# Mutating a minibinder against a cold shock domain-containing protein

The target is a cold shock domain-containing protein from the Terrabacteria group.

Target sequence: MKGTVKFFDGTKGWGFITDESGNDVFVHYSSIQMEGSKSLNQNDVVEFEIGEDKDGRTQAVNVKVVSESSNQ

Starting binder sequence: SREGQIENIKIMIRKVIRAIPKQKKDIIFRSRRSKFNPIPGSEEEDREQIKQNIRDIPQDLDVLEYLLEYAKEYGIKPEEIQ

Co-folded model of the target and the binder:
Amino acid sequence: MKGTVKFFDGTKGWGFITDESGNDVFVHYSSIQMEGSKSLNQNDVVEFEIGEDKDGRTQAVNVKVVSESSNQ
Amino acid sequence: SREGQIENIKIMIRKVIRAIPKQKKDIIFRSRRSKFNPIPGSEEEDREQIKQNIRDIPQDLDVLEYLLEYAKEYGIKPEEIQ
């Protein structure tokens, strides 16, 4: 599914993605599929899946950046 | 929608609040298991999983603080959550 990064705090290593339905989904940096630094920028367009952590909480997994907000 | 996001915020807050006691109980369980029934080679695994829970609790408290402020922006009152 696709969504837009609401925010991501690189110091804390987590943030939220807004899905196409307008619902926010938690994302941890370890779920970002990216070469180099694992970070997201506000308003990046991402593709992701809904998963659960070890406590059964919903979070974004397999997160891939499709379109960067600052493109180029 | 605004109504959909309000319900989502409430659900996220409830889940975080419920997760923290589970993380604490797991720390206690692994600490007691290691003490009462030590298995050679298992101490490092239990220690690592305890470290993960100890790391996760402060992160979850930070997430909860964000979600509570976010709920306030949507006009969600504390009694609507618990």

Every structure and effect reported here comes from a computed prediction of the interface, not from measurement.

## 1. Gln5→Asn, Lys15→Ala, Asp60→Arg

Together, the binder mutations Gln5→Asn, Lys15→Ala and Asp60→Arg are predicted to be deleterious, so the starting design remains the incumbent. Originally, Gln5 hydrogen-bonds to target Asp24, Lys15 lies against target Arg57, and Asp60 forms a salt bridge with that arginine. The mutant cannot be placed reliably; repulsion between the two arginines is one possible cause.

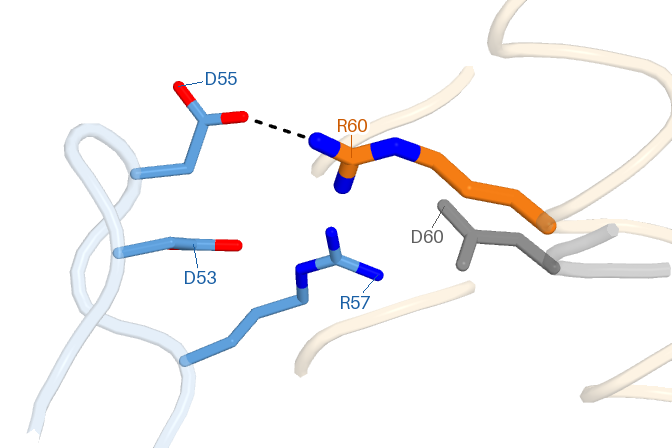
Asp60→Arg, with the old side chain in gray, the new one in orange, and target Asp53, Asp55 and Arg57 in blue. Here and below, any dashes link polar atoms that lie close in one sampled model; some don't hold up in repeat predictions, and the text doesn't count them.

## 2. Gln5→Leu

Gln5→Leu is computed to be unfavorable and is dropped. Gln5, in the binder's first helix, hydrogen-bonds to both the backbone and side chain of target Asp24. The new contacts are uncertain, but a leucine side chain can supply neither bond.

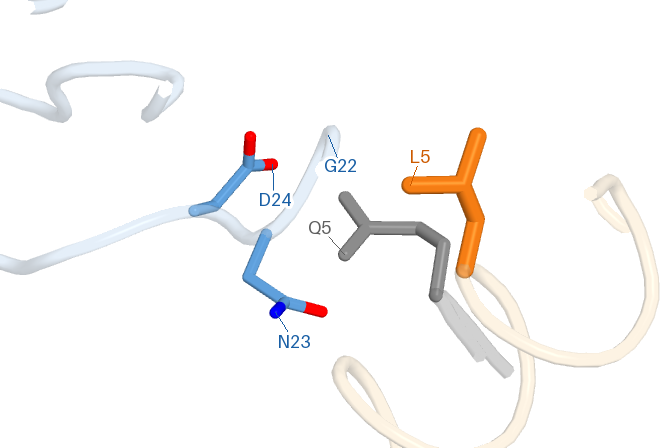
Gln5→Leu beside target Gly22, Asn23 and Asp24.

## 3. Leu67→Val

The Leu67→Val mutant is expected to be a much weaker binder and is set aside. Leu67, in the binder's second helix, rests against target Phe16. No dependable complex emerges with valine, which may be too short to reach the ring.

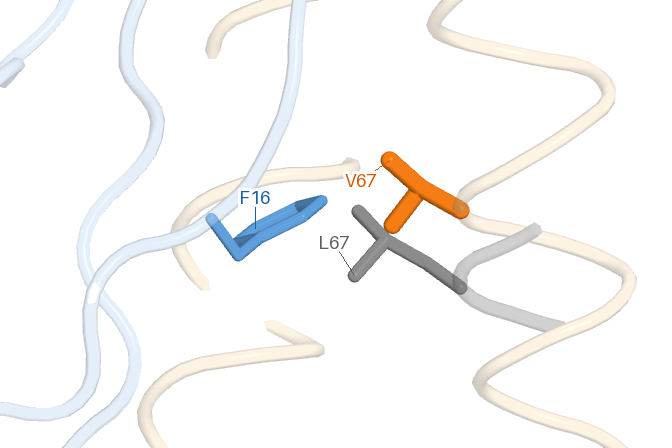
Leu67→Val beside target Phe16.

## 4. Tyr66→Lys

The predicted effect of Tyr66→Lys is strongly negative, and tyrosine stays. From the second helix, Tyr66 contacts the target's aromatic patch of Phe7, Trp14 and Phe16. The mutant's placement is unresolved, but a flexible, charged lysine is probably a poor partner for these rings.

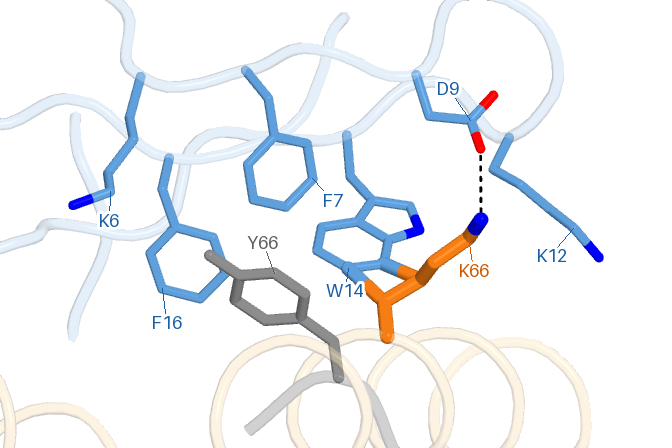
Tyr66→Lys with target Lys6, Phe7, Asp9, Lys12, Trp14 and Phe16.

## 5. Met12→Arg, Asp60→Glu, Val63→Leu

Combining Met12→Arg, Asp60→Glu and Val63→Leu is computed to be highly unfavorable, and the incumbent stands. Binder Met12 touches target Phe16 and Asp24, binder Val63 meets target Trp14 and Phe26, and binder Asp60 pairs with target Arg57. Charge beside a ring or ill-fitting longer side chains could be responsible, but no reliable structure distinguishes these explanations.

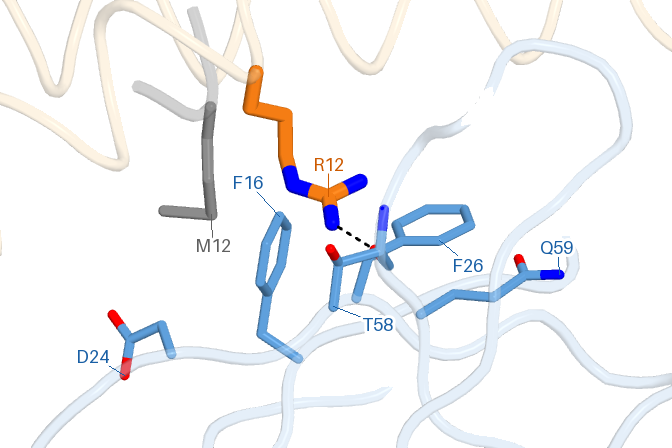
Met12→Arg with target Phe16, Asp24, Phe26, Thr58 and Gln59.

## 6. Tyr66→Ala

Tyr66→Ala is predicted to be strongly deleterious and is discarded. Alanine removes the ring that meets the target's aromatic patch, and the binding mode becomes uncertain. Since no charge is added, lost aromatic packing is a plausible explanation for both this and the lysine result.

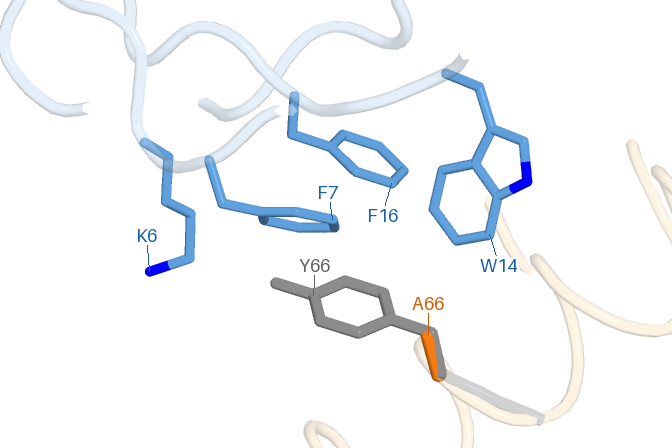
Tyr66→Ala overlaid on the incumbent's pose, with target Lys6, Phe7, Trp14 and Phe16.

## 7. Gln5→Met, Asn8→Lys, Tyr66→His

With Gln5→Met, Asn8→Lys and Tyr66→His, much weaker binding is expected, and none is kept. Binder Gln5 and Asn8 both hydrogen-bond to the backbone of target Asp24. The mutant has no trustworthy placement, perhaps because it disturbs those bonds while also shrinking the ring at position 66.

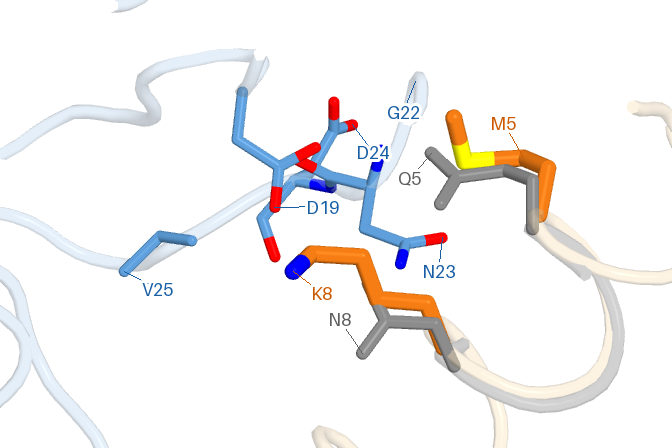
Asn8→Lys and Gln5→Met overlaid on the incumbent's pose, with target Asp19, Gly22, Asn23, Asp24 and Val25.

## 8. Asp60→Gln

Asp60→Gln has a negative predicted effect, so aspartate is retained. Neutral glutamine cannot reproduce the salt bridge from the second helix to target Arg57. Its own contacts are unresolved, but the result suggests that the charge matters.

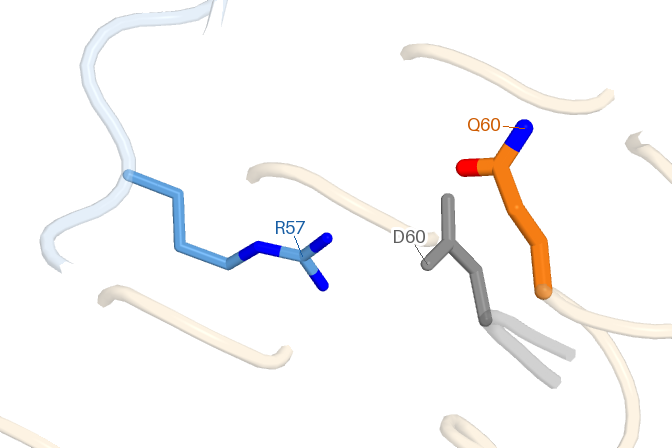
Asp60→Gln beside target Arg57.

## 9. Asn8→Thr, Asp62→Thr, Val63→Lys

The mutant carrying Asn8→Thr, Asp62→Thr and Val63→Lys is computed to be unfavorable and is not adopted. Binder Asp62 only grazes target Lys12 and Trp14. Likelier costs are the loss of the Asn8 hydrogen bond and a new charge against target Trp14 and Phe26, although the modelled complex is too uncertain to confirm either.

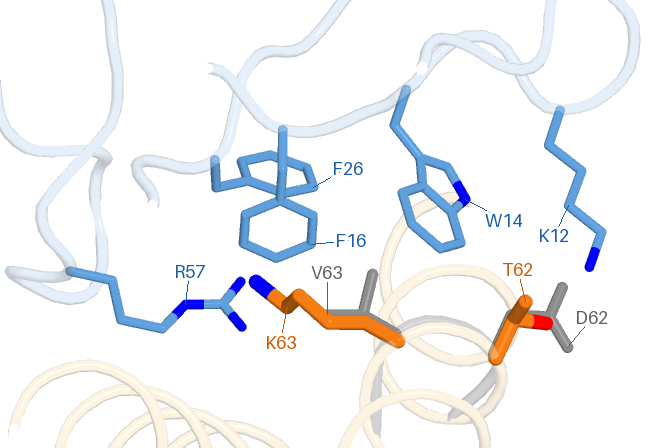
Val63→Lys and Asp62→Thr overlaid on the incumbent's pose, with target Lys12, Trp14, Phe16, Phe26 and Arg57.

## 10. Asn8→Ser, Asn53→Gln, Asp62→Ile

For Asn8→Ser, Asn53→Gln and Asp62→Ile together, the predicted effect is strongly negative, leaving the incumbent unchanged. Binder Asn8 and Asn53 hydrogen-bond to target Asp24 and Lys54, respectively. Changing their lengths may break these bonds, but the mutant yields no firm geometry.

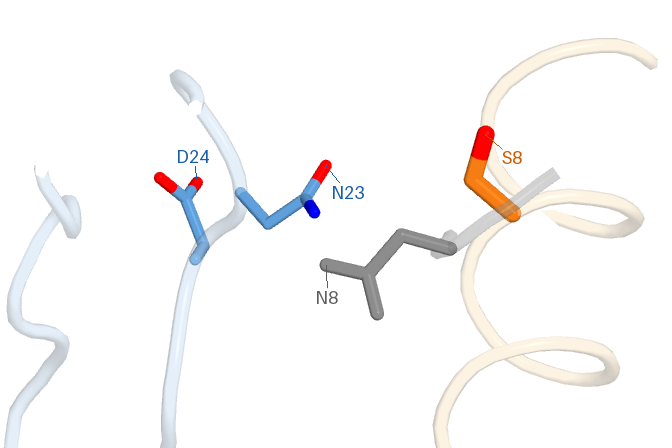
Asn8→Ser overlaid on the incumbent's pose, with target Asn23 and Asp24.

## 11. Asn53→Gln

Alone, Asn53→Gln is predicted to be highly deleterious and is rejected. It could therefore account for the preceding result. Glutamine keeps the amide that bonds to target Lys54 but extends it by one methylene. The complex is unresolved, and the known contact does not readily explain so large a loss.

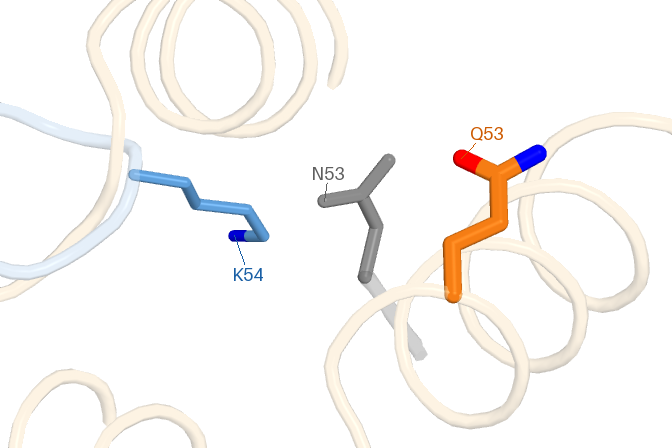
Asn53→Gln overlaid on the incumbent's pose, with target Lys54.

## 12. Val63→Ile

Val63→Ile is predicted to be beneficial, and this mutant becomes the incumbent. Like valine, isoleucine sits against target Trp14 and Phe26; its extra carbon may fill the space better while preserving β-branching.

Elsewhere, binder Lys15 gains a hydrogen bond to the backbone of target Gly56, and binder Tyr70 gains packing against target Asp24. Binder Asn8 and Met12 lose packing with target Asn23 and Asp24, respectively, and binder Gln23 loses its hydrogen bond to target Asp55.

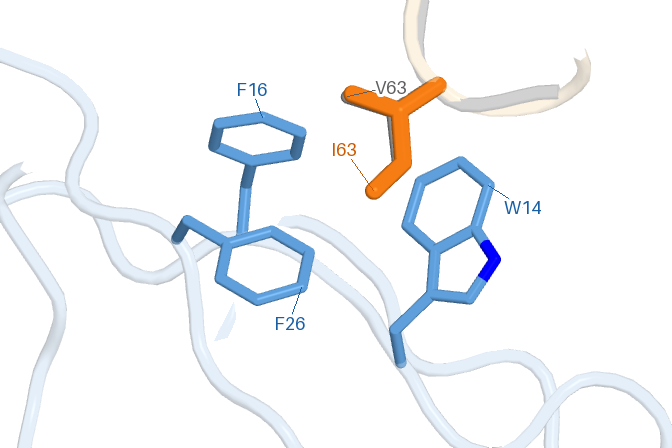
Val63→Ile with target Trp14, Phe16 and Phe26.

## 13. Tyr70→Leu

Tyr70→Leu is computed to be highly favorable and is carried forward with Ile63. In the second helix, tyrosine packs against and hydrogen-bonds to target Lys6 and Asp24, whereas leucine scarcely reaches them. Meanwhile, binder Gln5 gains a hydrogen bond from its backbone to target Asn23. The smaller residue may let the first helix settle better, though the contacts do not fully explain the gain.

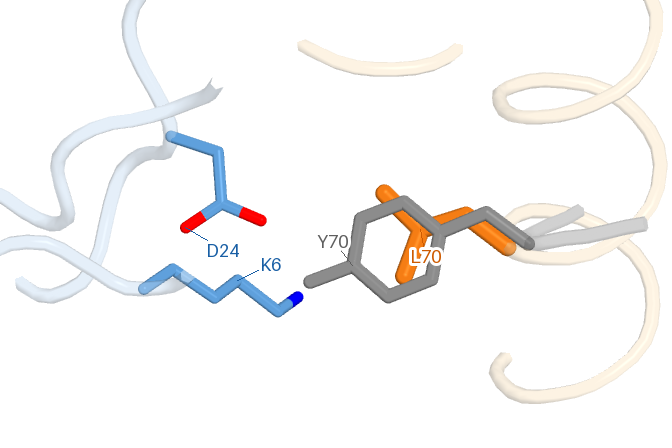
Tyr70→Leu beside target Lys6 and Asp24.

## 14. Gln23→Tyr, Asp62→Trp, Tyr66→Met

Adding Gln23→Tyr, Asp62→Trp and Tyr66→Met is expected to give a much weaker binder, so the incumbent holds. Binder Gln23 only brushes target Asp55, but binder Asp62 now forms a salt bridge with target Lys12. Losing that pair, the Tyr66 ring, or both may be why the mutant lacks a well-defined binding mode.

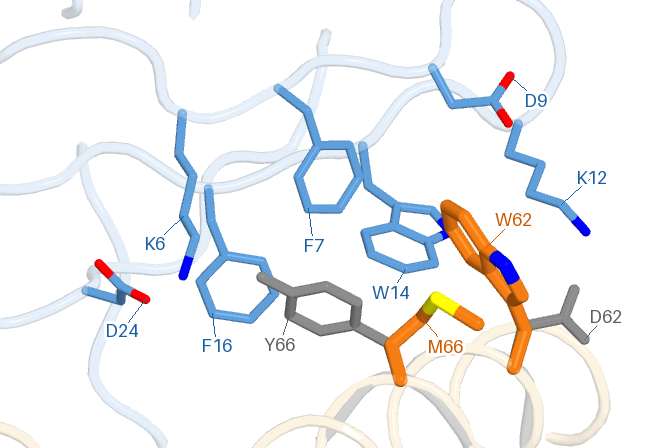
Tyr66→Met and Asp62→Trp overlaid on the incumbent's pose, with target residues including Phe7, Lys12, Trp14 and Phe16.

## 15. Gly4→Glu, Gln5→Met, Asp62→Tyr

Gly4→Glu, Gln5→Met and Asp62→Tyr have a strongly negative predicted effect and are dropped. The mutant gives up the Gln5 amide that bonds to target Asp24 and the charge that pairs with target Lys12. Glutamate might also crowd target Asn23, which glycine only skims, but the new contacts cannot be assigned.

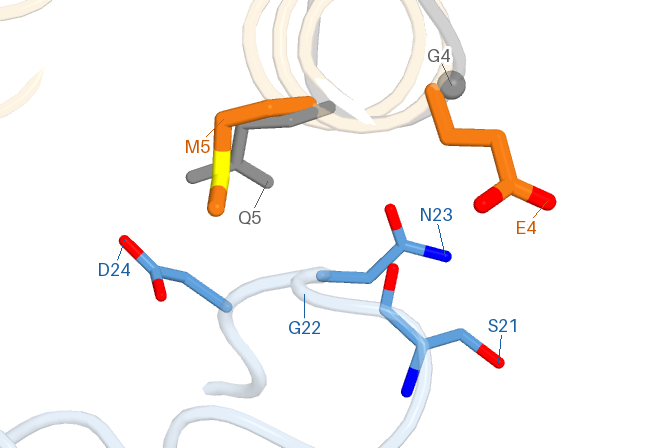
Gln5→Met and Gly4→Glu overlaid on the incumbent's pose, with target Ser21, Gly22, Asn23 and Asp24.

## 16. Val16→Ile, Pro21→Ile, Lys22→Arg

The mutant with Val16→Ile, Pro21→Ile and Lys22→Arg is expected to be a stronger binder, and all three first-helix mutations are kept. Ile16 packs against target Arg57, which valine hardly reaches. Arg22 turns a marginal contact with target Asp55 into a salt bridge, despite lying near the like-charged target Lys54. Neither residue at binder position 21 contacts the target consistently. The new contacts plausibly help, but no mutation is tested alone.

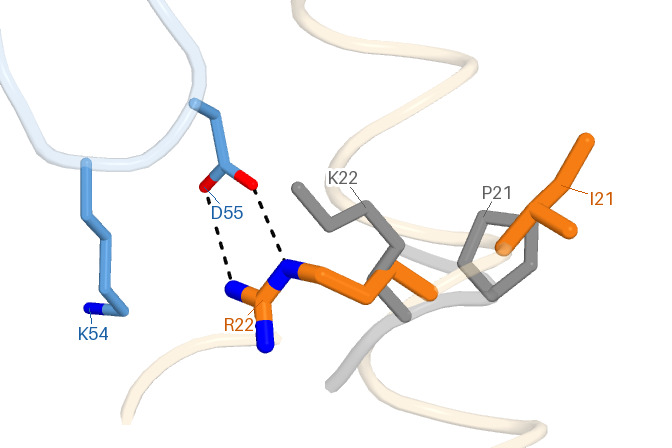
Lys22→Arg and Pro21→Ile with target Lys54 and Asp55.

## What the predictions favor

The best design carries Val16→Ile, Pro21→Ile, Lys22→Arg, Val63→Ile and Tyr70→Leu. Its interface is modelled with confidence, and it is expected to be a much stronger binder than the starting design.

Final binder sequence: SREGQIENIKIMIRKIIRAIIRQKKDIIFRSRRSKFNPIPGSEEEDREQIKQNIRDIPQDLDILEYLLELAKEYGIKPEEIQ

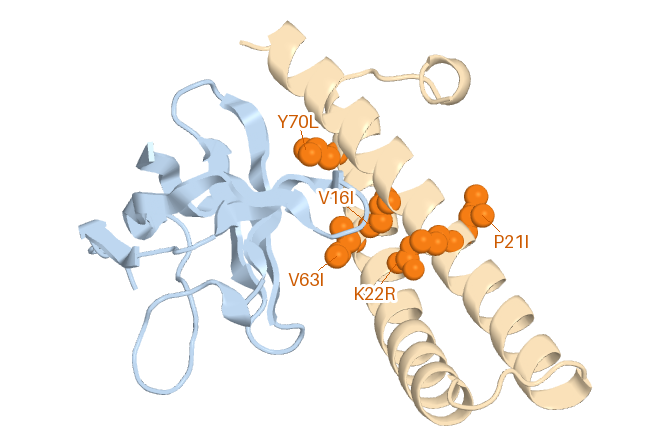
The final complex, with the target in pale blue, the binder in pale orange and side chains that differ from the start as orange spheres.

The predictions favor hydrophobic cover for target Phe7, Trp14, Phe16 and Phe26. The binder supplies it through an aromatic ring at 66, isoleucine in preference to valine at 63, leucine at 67 and methionine at 12. At neighboring position 70, leucine is preferred to tyrosine despite making less contact.

Around this core, the favored design matches polar groups. Binder Gln5 and Asn8 offer amides to target Asp24, while binder Asp60, Asp62 and Arg22 complement target Arg57, Lys12 and Asp55, respectively. Binder Lys15 and Ile16 pack against target Arg57. Support for Ile16, Ile21 and Arg22 applies only to the set.

The changes to avoid are removing the ring at binder position 66, shortening Leu67, making Gln5 hydrophobic, neutralizing Asp60 and lengthening Asn53 to glutamine.